# A minibinder at the edge of a YgjP-like protein's sheet

A tryptophan on a helix marks this site on the YgjP-like metallopeptidase domain-containing protein from Wohlfahrtiimonas. Beside it runs a strand whose backbone can pair with the first strand of a 69-residue minibinder. All structures here are predicted, and every binding outcome is computed from their interfaces rather than measured.

Target sequence: MTNIDWVVIKKPIKHLYIRIQRDGQVCVSAPEHLSQAALEAALLHHEPWVLTKLAAFDAAKTTDGVYLWGQPYVGEGDLDALYRQALNAAIPPLLEKWLPIMGVTLNEWRLKKMKTRWGTCNPRAQRIWLNVYLAAYPQECLEYVVVHELTHLLEASHNHRFKALMTHFLPDWRARAELLKTSRHTI

Starting binder: QYYEQILMIAGNYNFYIDIELDDDGNLKIYLEVEYKGDDDDYFEEEVFESLEDLADYIYDEFGVDFEIN

Predicted complex (target, then binder):
């Protein structure tokens, strides 16, 4: 099934490390006392992560073009500025809609290029961060991520209650999440 | 763009570390921490500009040695 060429090196270290190097080589630094059975189990368990990262590495070698709100964009200029402008226009109306519906307050929101996440929520600061790259996807994806991060003001964990809240507020949230799964980012 | 991607497995914590260079050649290090409990997952994202700062953070917050080698 998989063709991962694991390069395993035993070292006097405390923890197991799986590294994907710049050239795509997968190196494992394993504690000297870790049993072979425990090592093999850990590698099997984390194989999906490695495969996902290797697939993203290969995809990064191929340019797909520029998208705005899910549509091909044919324009010149600074892509970061384009996306920030689009998001600065789109996010305030979403917050104006959803804050009253969800019964929550928010002190601030900010935009950041995030490598692994579409957004984050700090409930104590009542602050959310939203990924600049959301502007590349259909606007319903932006709404999904906004509602998702605001839901963390009501439930911190991605447990059954969180999913019930998401279904209550945004019944089609799973379909919108599926549109985002073509990216290396997670929610 | 990616310089190196590291998964450190320490007890019930998974530390996902993405190391890249920005446009100016400076390091940007992204940390995601995941706790593998029964039904509870913890996610924390932080950004660092050096491996030393990353290692200090992991030790201070989790009591875990990130072994830079």
């Amino acid at each position: 099934m998989t063709n991962i060429d694991w390069v395993v090196i035993k070292k006097p270290i405390k923890h197991l490390y799986i590294r994907i190097q710049r050239d795509g080589q997968v190196c494992v630094s394993a504690p000297e006392h870790l049993s072979q059975a425990a090592l093999e189990a850990a590698l099997l368990h984390h194989e999906p992560w490695v495969l996902t990262k290797l697939a993203a590495f290969d995809a990064a070698k191929t340019t797909d073009g520029v998208y705005l709100w899910g549509q091909p964009y044919v324009g010149e200029g600074d892509l970061d500025a384009l996306y920030r402008q689009a998001l600065n226009a789109a996010i305030p109306p979403l917050l104006e809609k959803w804050l009253p519906i969800m019964g929550v307050t928010l002190n601030e929101w900010r935009l950041k290029k995030m490598k692994t996440r579409w957004g984050t929520c700090n409930p104590r600061a009542q602050r959310i961060w939203l990924n600049v790259y959301l502007a590349a996807y259909p606007q319903e994806c932006l709404e999904y991520v906004v509602v998702h991060e605001l839901t963390h003001l009501l439930e911190a964990s991605h447990n059954h209650r969180f999913k019930a809240l998401m279904t209550h507020f945004l019944p089609d949230w799973r379909a919108r999440a599926e549109l985002l799964k073509t990216s290396r980012h997670t929610i | 763009q990616y310089y190196e991607q590291i998964l450190m497995i320490a007890g019930n914590y998974n530390f996902y570390i993405d190391i890249e260079l920005d446009d100016d050649g400076n390091l940007k290090i992204y940390l995601e921490v995941e706790y593998k409990g029964d039904d509870d997952d913890y996610f924390e994202e932080e950004v660092f500009e050096s491996l030393e700062d990353l290692a200090d953070y992991i030790y201070d917050e989790f009591g875990v040695d990130f072994e830079i080698n």

Each step mutates the best design so far and is compared with it.

## The paired strands

The first step changes tyrosine 3 to lysine, leucine 7 to tyrosine and isoleucine 9 to tyrosine, and predicted affinity is far lower. In the starting binder, Tyr3 makes a backbone hydrogen bond with target Arg22, while Leu7 and Ile9 pair with target Ile18 and Leu16 and both rest against target His46. The variant cannot be placed reliably. Two aromatic rings may overcrowd this space, though no mutation is tested alone.

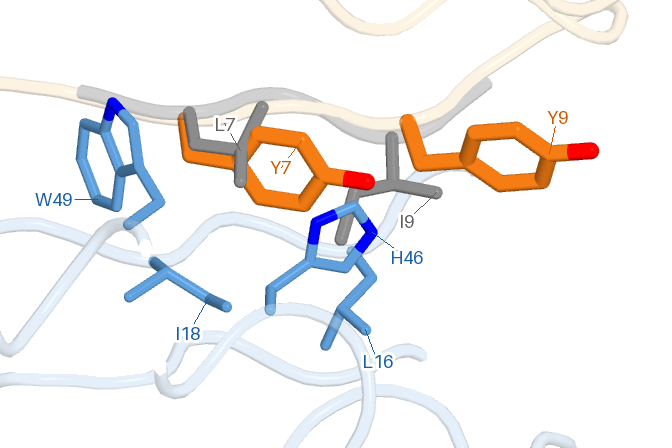
Leucine 7 and isoleucine 9 to tyrosine, overlaid on the earlier pose, with old side chains gray, new ones orange, and target Leu16, Ile18, His46 and Trp49 blue. Here and below, any dashes link polar atoms that lie close in one sampled model; the description keeps to bonds found in a majority of the models.

With leucine 7 to methionine, methionine 8 to serine and phenylalanine 66 to valine, computed binding drops sharply. The model again finds no dependable pose. The binder's Met8 and Phe66 both cover target Tyr17, so shrinking them together plausibly removes useful nonpolar contact. The starting design stays.

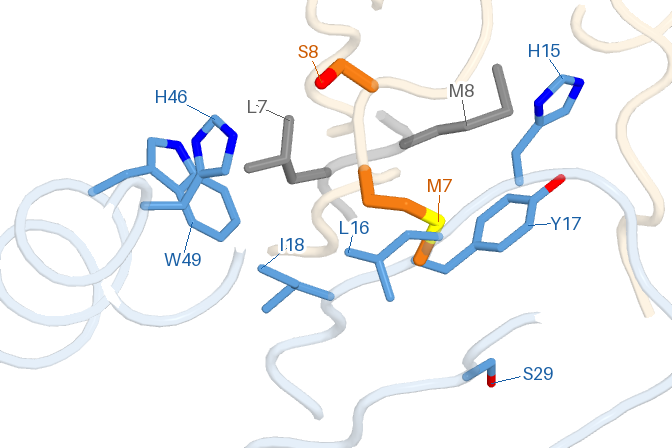
Leucine 7 to methionine and methionine 8 to serine, overlaid on the earlier pose near target His15, Tyr17, Ile18 and Trp49.

Next come glutamate 4 to leucine, leucine 7 to glutamine and glutamate 67 to aspartate, and the variant is predicted to bind more weakly. The binder's Gln7 keeps the strand pairing and hydrogen-bonds to target His46, but no longer packs against target Ile18. Leu4 trades a salt bridge with target Arg19 for contact with target Gln21, and Asp67 loses most of the glutamate's reach. The new hydrogen bond apparently cannot cover these losses.

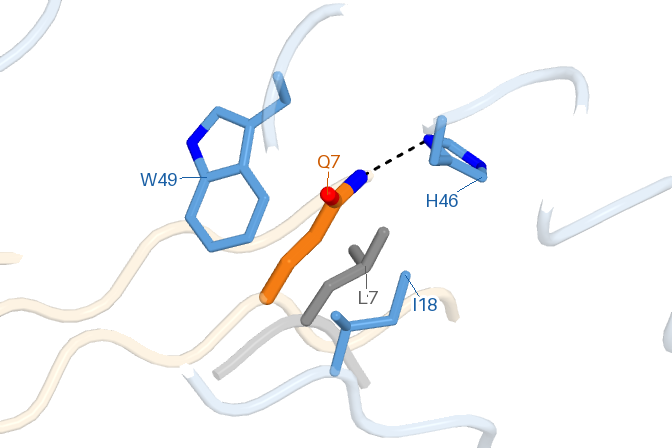
Leucine 7 to glutamine, with target Ile18, His46 and Trp49.

## Around the target's lysine loop and tryptophan helix

Changing phenylalanine 43 to isoleucine and glutamate 67 to aspartate leaves predicted affinity about the same. Binder position 43 lets go of target Arg117. Asp67 keeps only its backbone hydrogen bond to target Tyr17, whereas Glu67 also engages target Ile13, Lys14 and His15. These contacts seem dispensable here, which points toward positions 4 and 7 in the previous step. Neither mutation is kept.

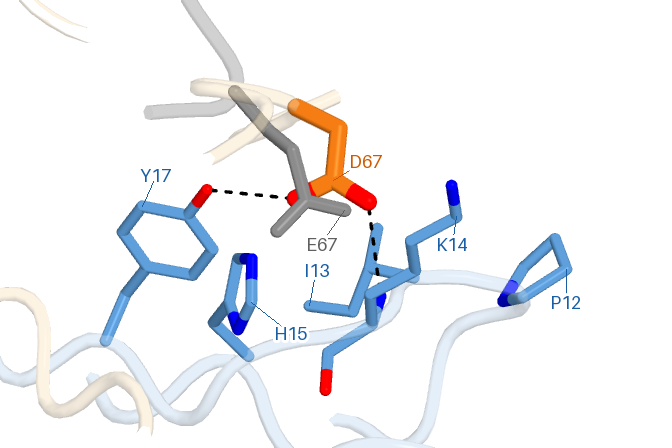
Glutamate 67 to aspartate, beside target Ile13, Lys14, His15 and Tyr17.

This step takes glutamine 5 to tyrosine and isoleucine 68 to leucine, and the modelled interface improves. The binder's Gln5 packs only against target Lys53, but Tyr5 spreads across target Ile20, Trp49, Lys53 and Phe57, a largely nonpolar surface well suited to a ring. Leu68 newly reaches target Tyr17 and Arg19. The pose shifts, breaking the salt bridges from binder Glu20 and Glu32 to target Lys115 and Arg117. Either mutation could contribute, and both carry forward.

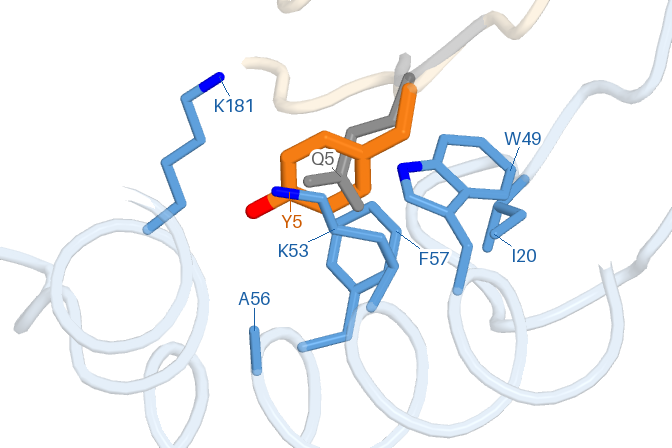
Glutamine 5 to tyrosine among target Ile20, Trp49, Lys53 and Phe57, with the old binder overlaid on the new pose.

After glutamate 4 to glutamine and alanine 10 to glutamate, the design is predicted to bind far more weakly. Binder position 4 loses its salt bridge with target Arg19 and now pairs with the backbone of target Ile20, the usual partner of Tyr5, suggesting that the strand has slipped. Glu10 still touches target His15. The lost charge pair or the larger, acidic residue at position 10 could be responsible.

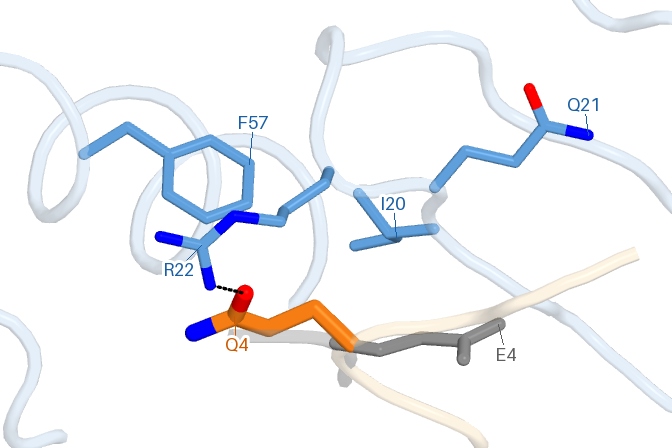
Glutamate 4 to glutamine near target Ile20, Gln21, Arg22 and Phe57, with the old binder overlaid on the new pose.

Tyrosine 5 to glutamate, isoleucine 9 to glutamine and valine 64 to leucine together send computed binding down. In a shifted pose, the binder's Glu5 forms a salt bridge with target Lys53 but gives up packing on target Ile20 and Phe57. Gln9 adds a hydrogen bond to target His46, while Leu64 only grazes target His15. Polar groups pay to shed water, which may make these new bonds a poor exchange for nonpolar packing.

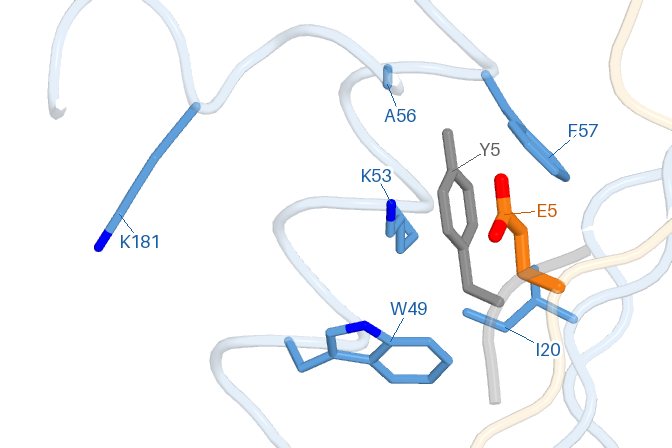
Tyrosine 5 to glutamate, with target Ile20, Trp49, Lys53 and Phe57.

## The binder's loops and outer strands

The mutations are now tyrosine 2 to asparagine, lysine 36 to alanine and aspartate 65 to glutamate, and predicted affinity is higher. The binder's Glu65 retains the salt bridge with target Lys14 and adds a backbone hydrogen bond to target His15. Asn2 touches target Arg22 less than the tyrosine does, and Ala36 loses a faint contact with target His45. The pose also moves, bringing binder Phe43 against target His158, so the cause is uncertain. This becomes the best design so far.

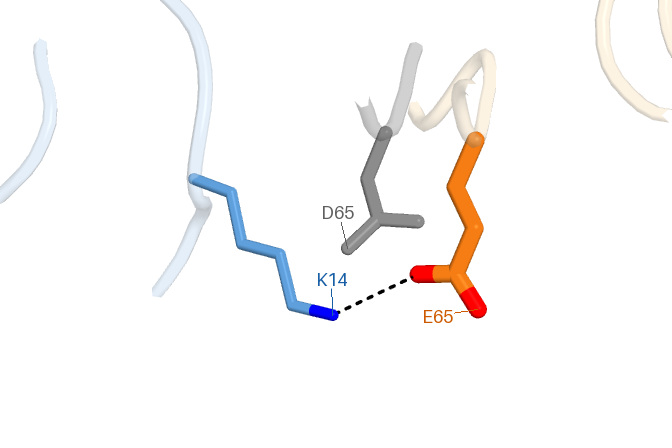
Aspartate 65 to glutamate, next to target Lys14.

Glutamate 45 to lysine and valine 47 to leucine, both on the binder's fourth strand, leave computed binding essentially unchanged. The charge reversal removes a salt bridge with target Arg117, and position 47 makes no lasting contact in either form. This outlying charge pair appears to matter little, and the variant is set aside.

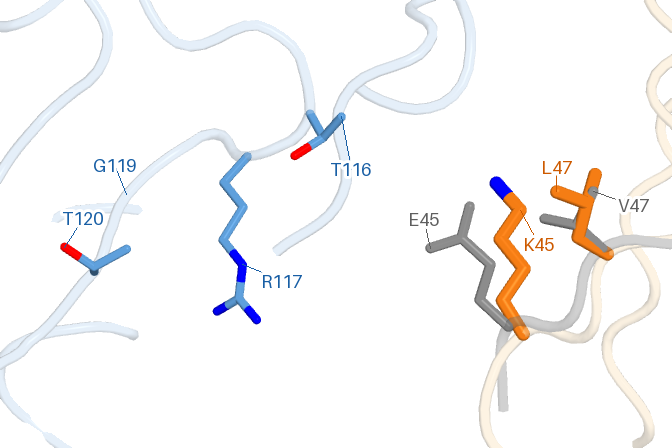
Glutamate 45 to lysine and valine 47 to leucine, with target Thr116, Arg117, Gly119 and Thr120.

With tyrosine 3 to proline, leucine 21 to glutamate and glutamate 44 to alanine, the binder is predicted to bind more tightly. Its Pro3 loses the backbone hydrogen bond to target Arg22, but Glu21 forms a salt bridge with that arginine where the leucine has no steady contact. Ala44 drops a marginal contact with target Arg117. The new charge pair is a plausible reason, although proline may also stiffen the approach to the strand. All three mutations are kept.

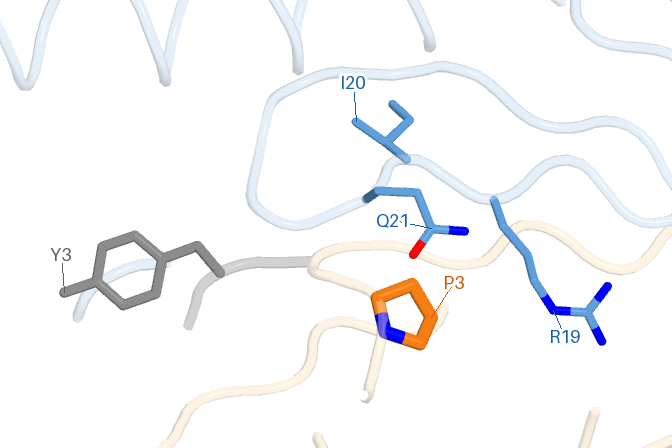
Tyrosine 3 to proline near target Arg19, Ile20 and Gln21, with the old binder overlaid on the new pose.

## Beside the target's His15 and Lys115

Alanine 10 to leucine comes with glutamate 20 to aspartate, and the modelled interface deteriorates. The binder's Leu10 sits on target His15 just as the alanine does. Asp20 gains a salt bridge with target Lys115, while the one between binder Glu21 and target Arg22 disappears. Since other packing contacts are added, the cause is not obvious.

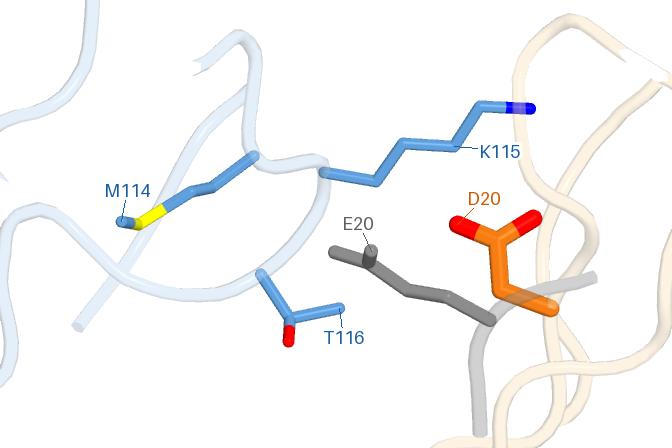
Glutamate 20 to aspartate, with target Met114, Lys115 and Thr116.

For alanine 10 to glycine plus glutamate 45 to glutamine, predicted affinity is lower. The pose moves, binder Gly10 hardly meets target His15, and binder Gln45 only brushes target Lys112 and Met114. Losing the methyl group may cost packing and loosen the strand, since glycine is so flexible.

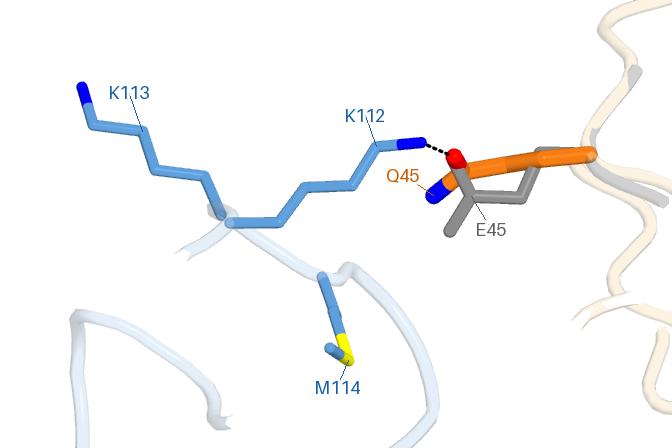
Glutamate 45 to glutamine near target Lys112, Lys113 and Met114, with the old binder overlaid on the new pose.

When glutamate 20 goes to isoleucine and aspartate 40 to glycine, computed binding goes up. Neither new residue holds a contact, and position 20 leaves target Lys115. In the shifted pose, binder Glu4 packs against target Arg19, and binder Glu67 gains hydrogen bonds to target His15 and Tyr17. The effect may be indirect, as isoleucine suits strands and glycine suits turns. Both mutations carry forward.

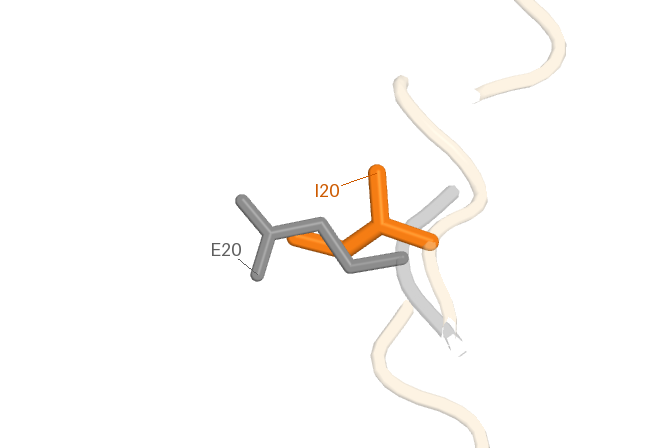
Glutamate 20 to isoleucine, with the old binder overlaid on the new pose and no target residue near enough to draw.

## The central strand and its flanks

Isoleucine 9 to alanine, paired with isoleucine 19 to glutamine, makes the modelled interface deteriorate greatly. The binder's Ala9 keeps its backbone bond to target Leu16 but no longer packs against that residue or target His46. Position 19 only skims target Arg22 either way. The pose shifts, and binder Asn2 loses the hold it by now has on target Arg22 and Phe57. A gap at position 9 is a likely cause, though Gln19 could also unsettle the binder's fold.

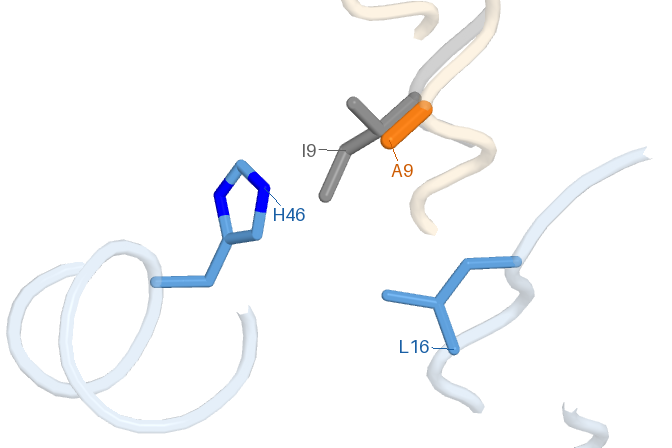
Isoleucine 9 to alanine beside target Leu16 and His46, with the old binder overlaid on the new pose.

A step with proline 3 to isoleucine, tyrosine 42 to aspartate and glutamate 67 to lysine gives lower predicted affinity. Binder position 3 remains in faint contact and position 42 stays clear. Lys67 keeps only the backbone bond to target Tyr17, but so did Asp67 without apparent cost. A positive charge near target Lys14 may be the difference, or the loosening of binder Asn2 and Glu4 as the pose shifts.

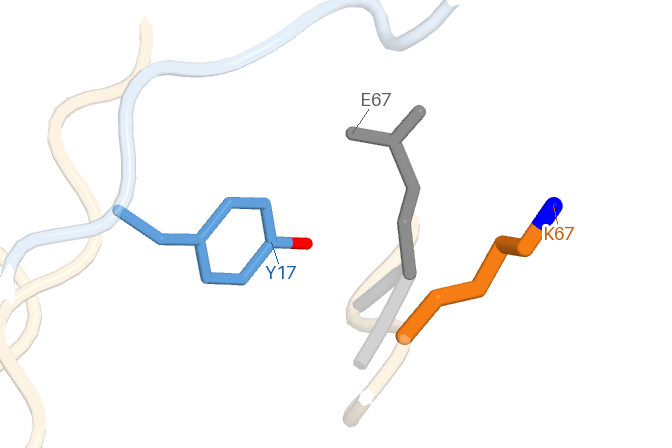
Glutamate 67 to lysine by target Tyr17, with the old binder overlaid on the new pose.

Mutating methionine 8 to phenylalanine and alanine 10 to arginine yields a design predicted to bind more weakly. Both residues keep their target partners, His15 and Tyr17 for Phe8 and His15 for Arg10. However, binder Val64 leaves target His15, and binder Glu67 loses contacts with target Ile13 and Lys14. The bulkier side chains may be pushing this binder loop away.

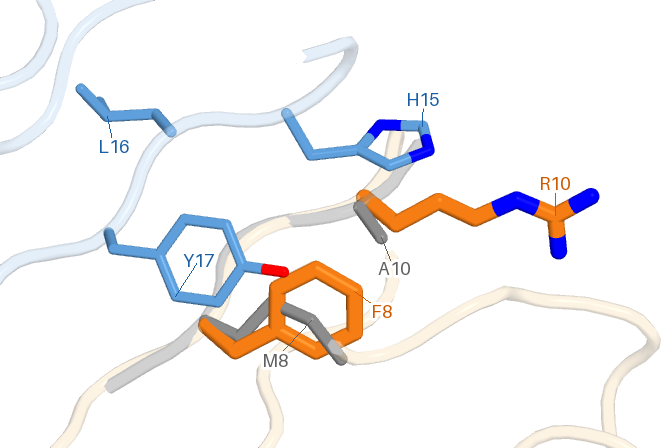
Methionine 8 to phenylalanine and alanine 10 to arginine, with target His15, Leu16 and Tyr17.

## What the target wants

The best design overall comes from the step that introduces Ile20 and Gly40. It also carries Asn2, Pro3, Tyr5, Glu21, Ala36, Ala44, Glu65 and Leu68. Its interface is confidently modelled, and it is predicted to bind far more tightly than the start.

Final binder: QNPEYILMIAGNYNFYIDIIEDDDGNLKIYLEVEYAGDDGDYFAEEVFESLEDLADYIYDEFGVEFELN

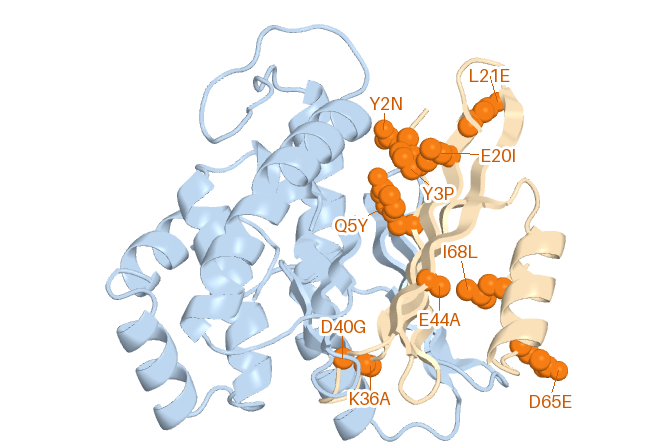
The final complex, with the target pale blue, the binder pale orange and side chains that differ from the start as orange spheres.

Because mutations come in groups, each preference is an inference. The predictions favor a binder strand paired with target Leu16, Ile18 and Ile20, with nonpolar side chains facing the tryptophan helix. That means an aromatic ring at binder position 5, against target Trp49 and Phe57, and branched aliphatic residues at 7 and 9, against target His46.

On the strand's other face, they favor a glutamate at position 4 for target Arg19, and Met8 and a small Ala10 over target His15, with Phe66 and Leu68 covering target Tyr17. An acidic residue at 67 suits the neighborhood of target Lys14, although its length seems unimportant. Salt bridges to target Lys115 and Arg117 appear optional.

The predictions argue against polar replacements at binder positions 5, 7 and 9, tyrosines at 7 and 9, or alanine at 9. They also discourage glycine or large side chains at 10, removing the charge at 4, and lysine at 67.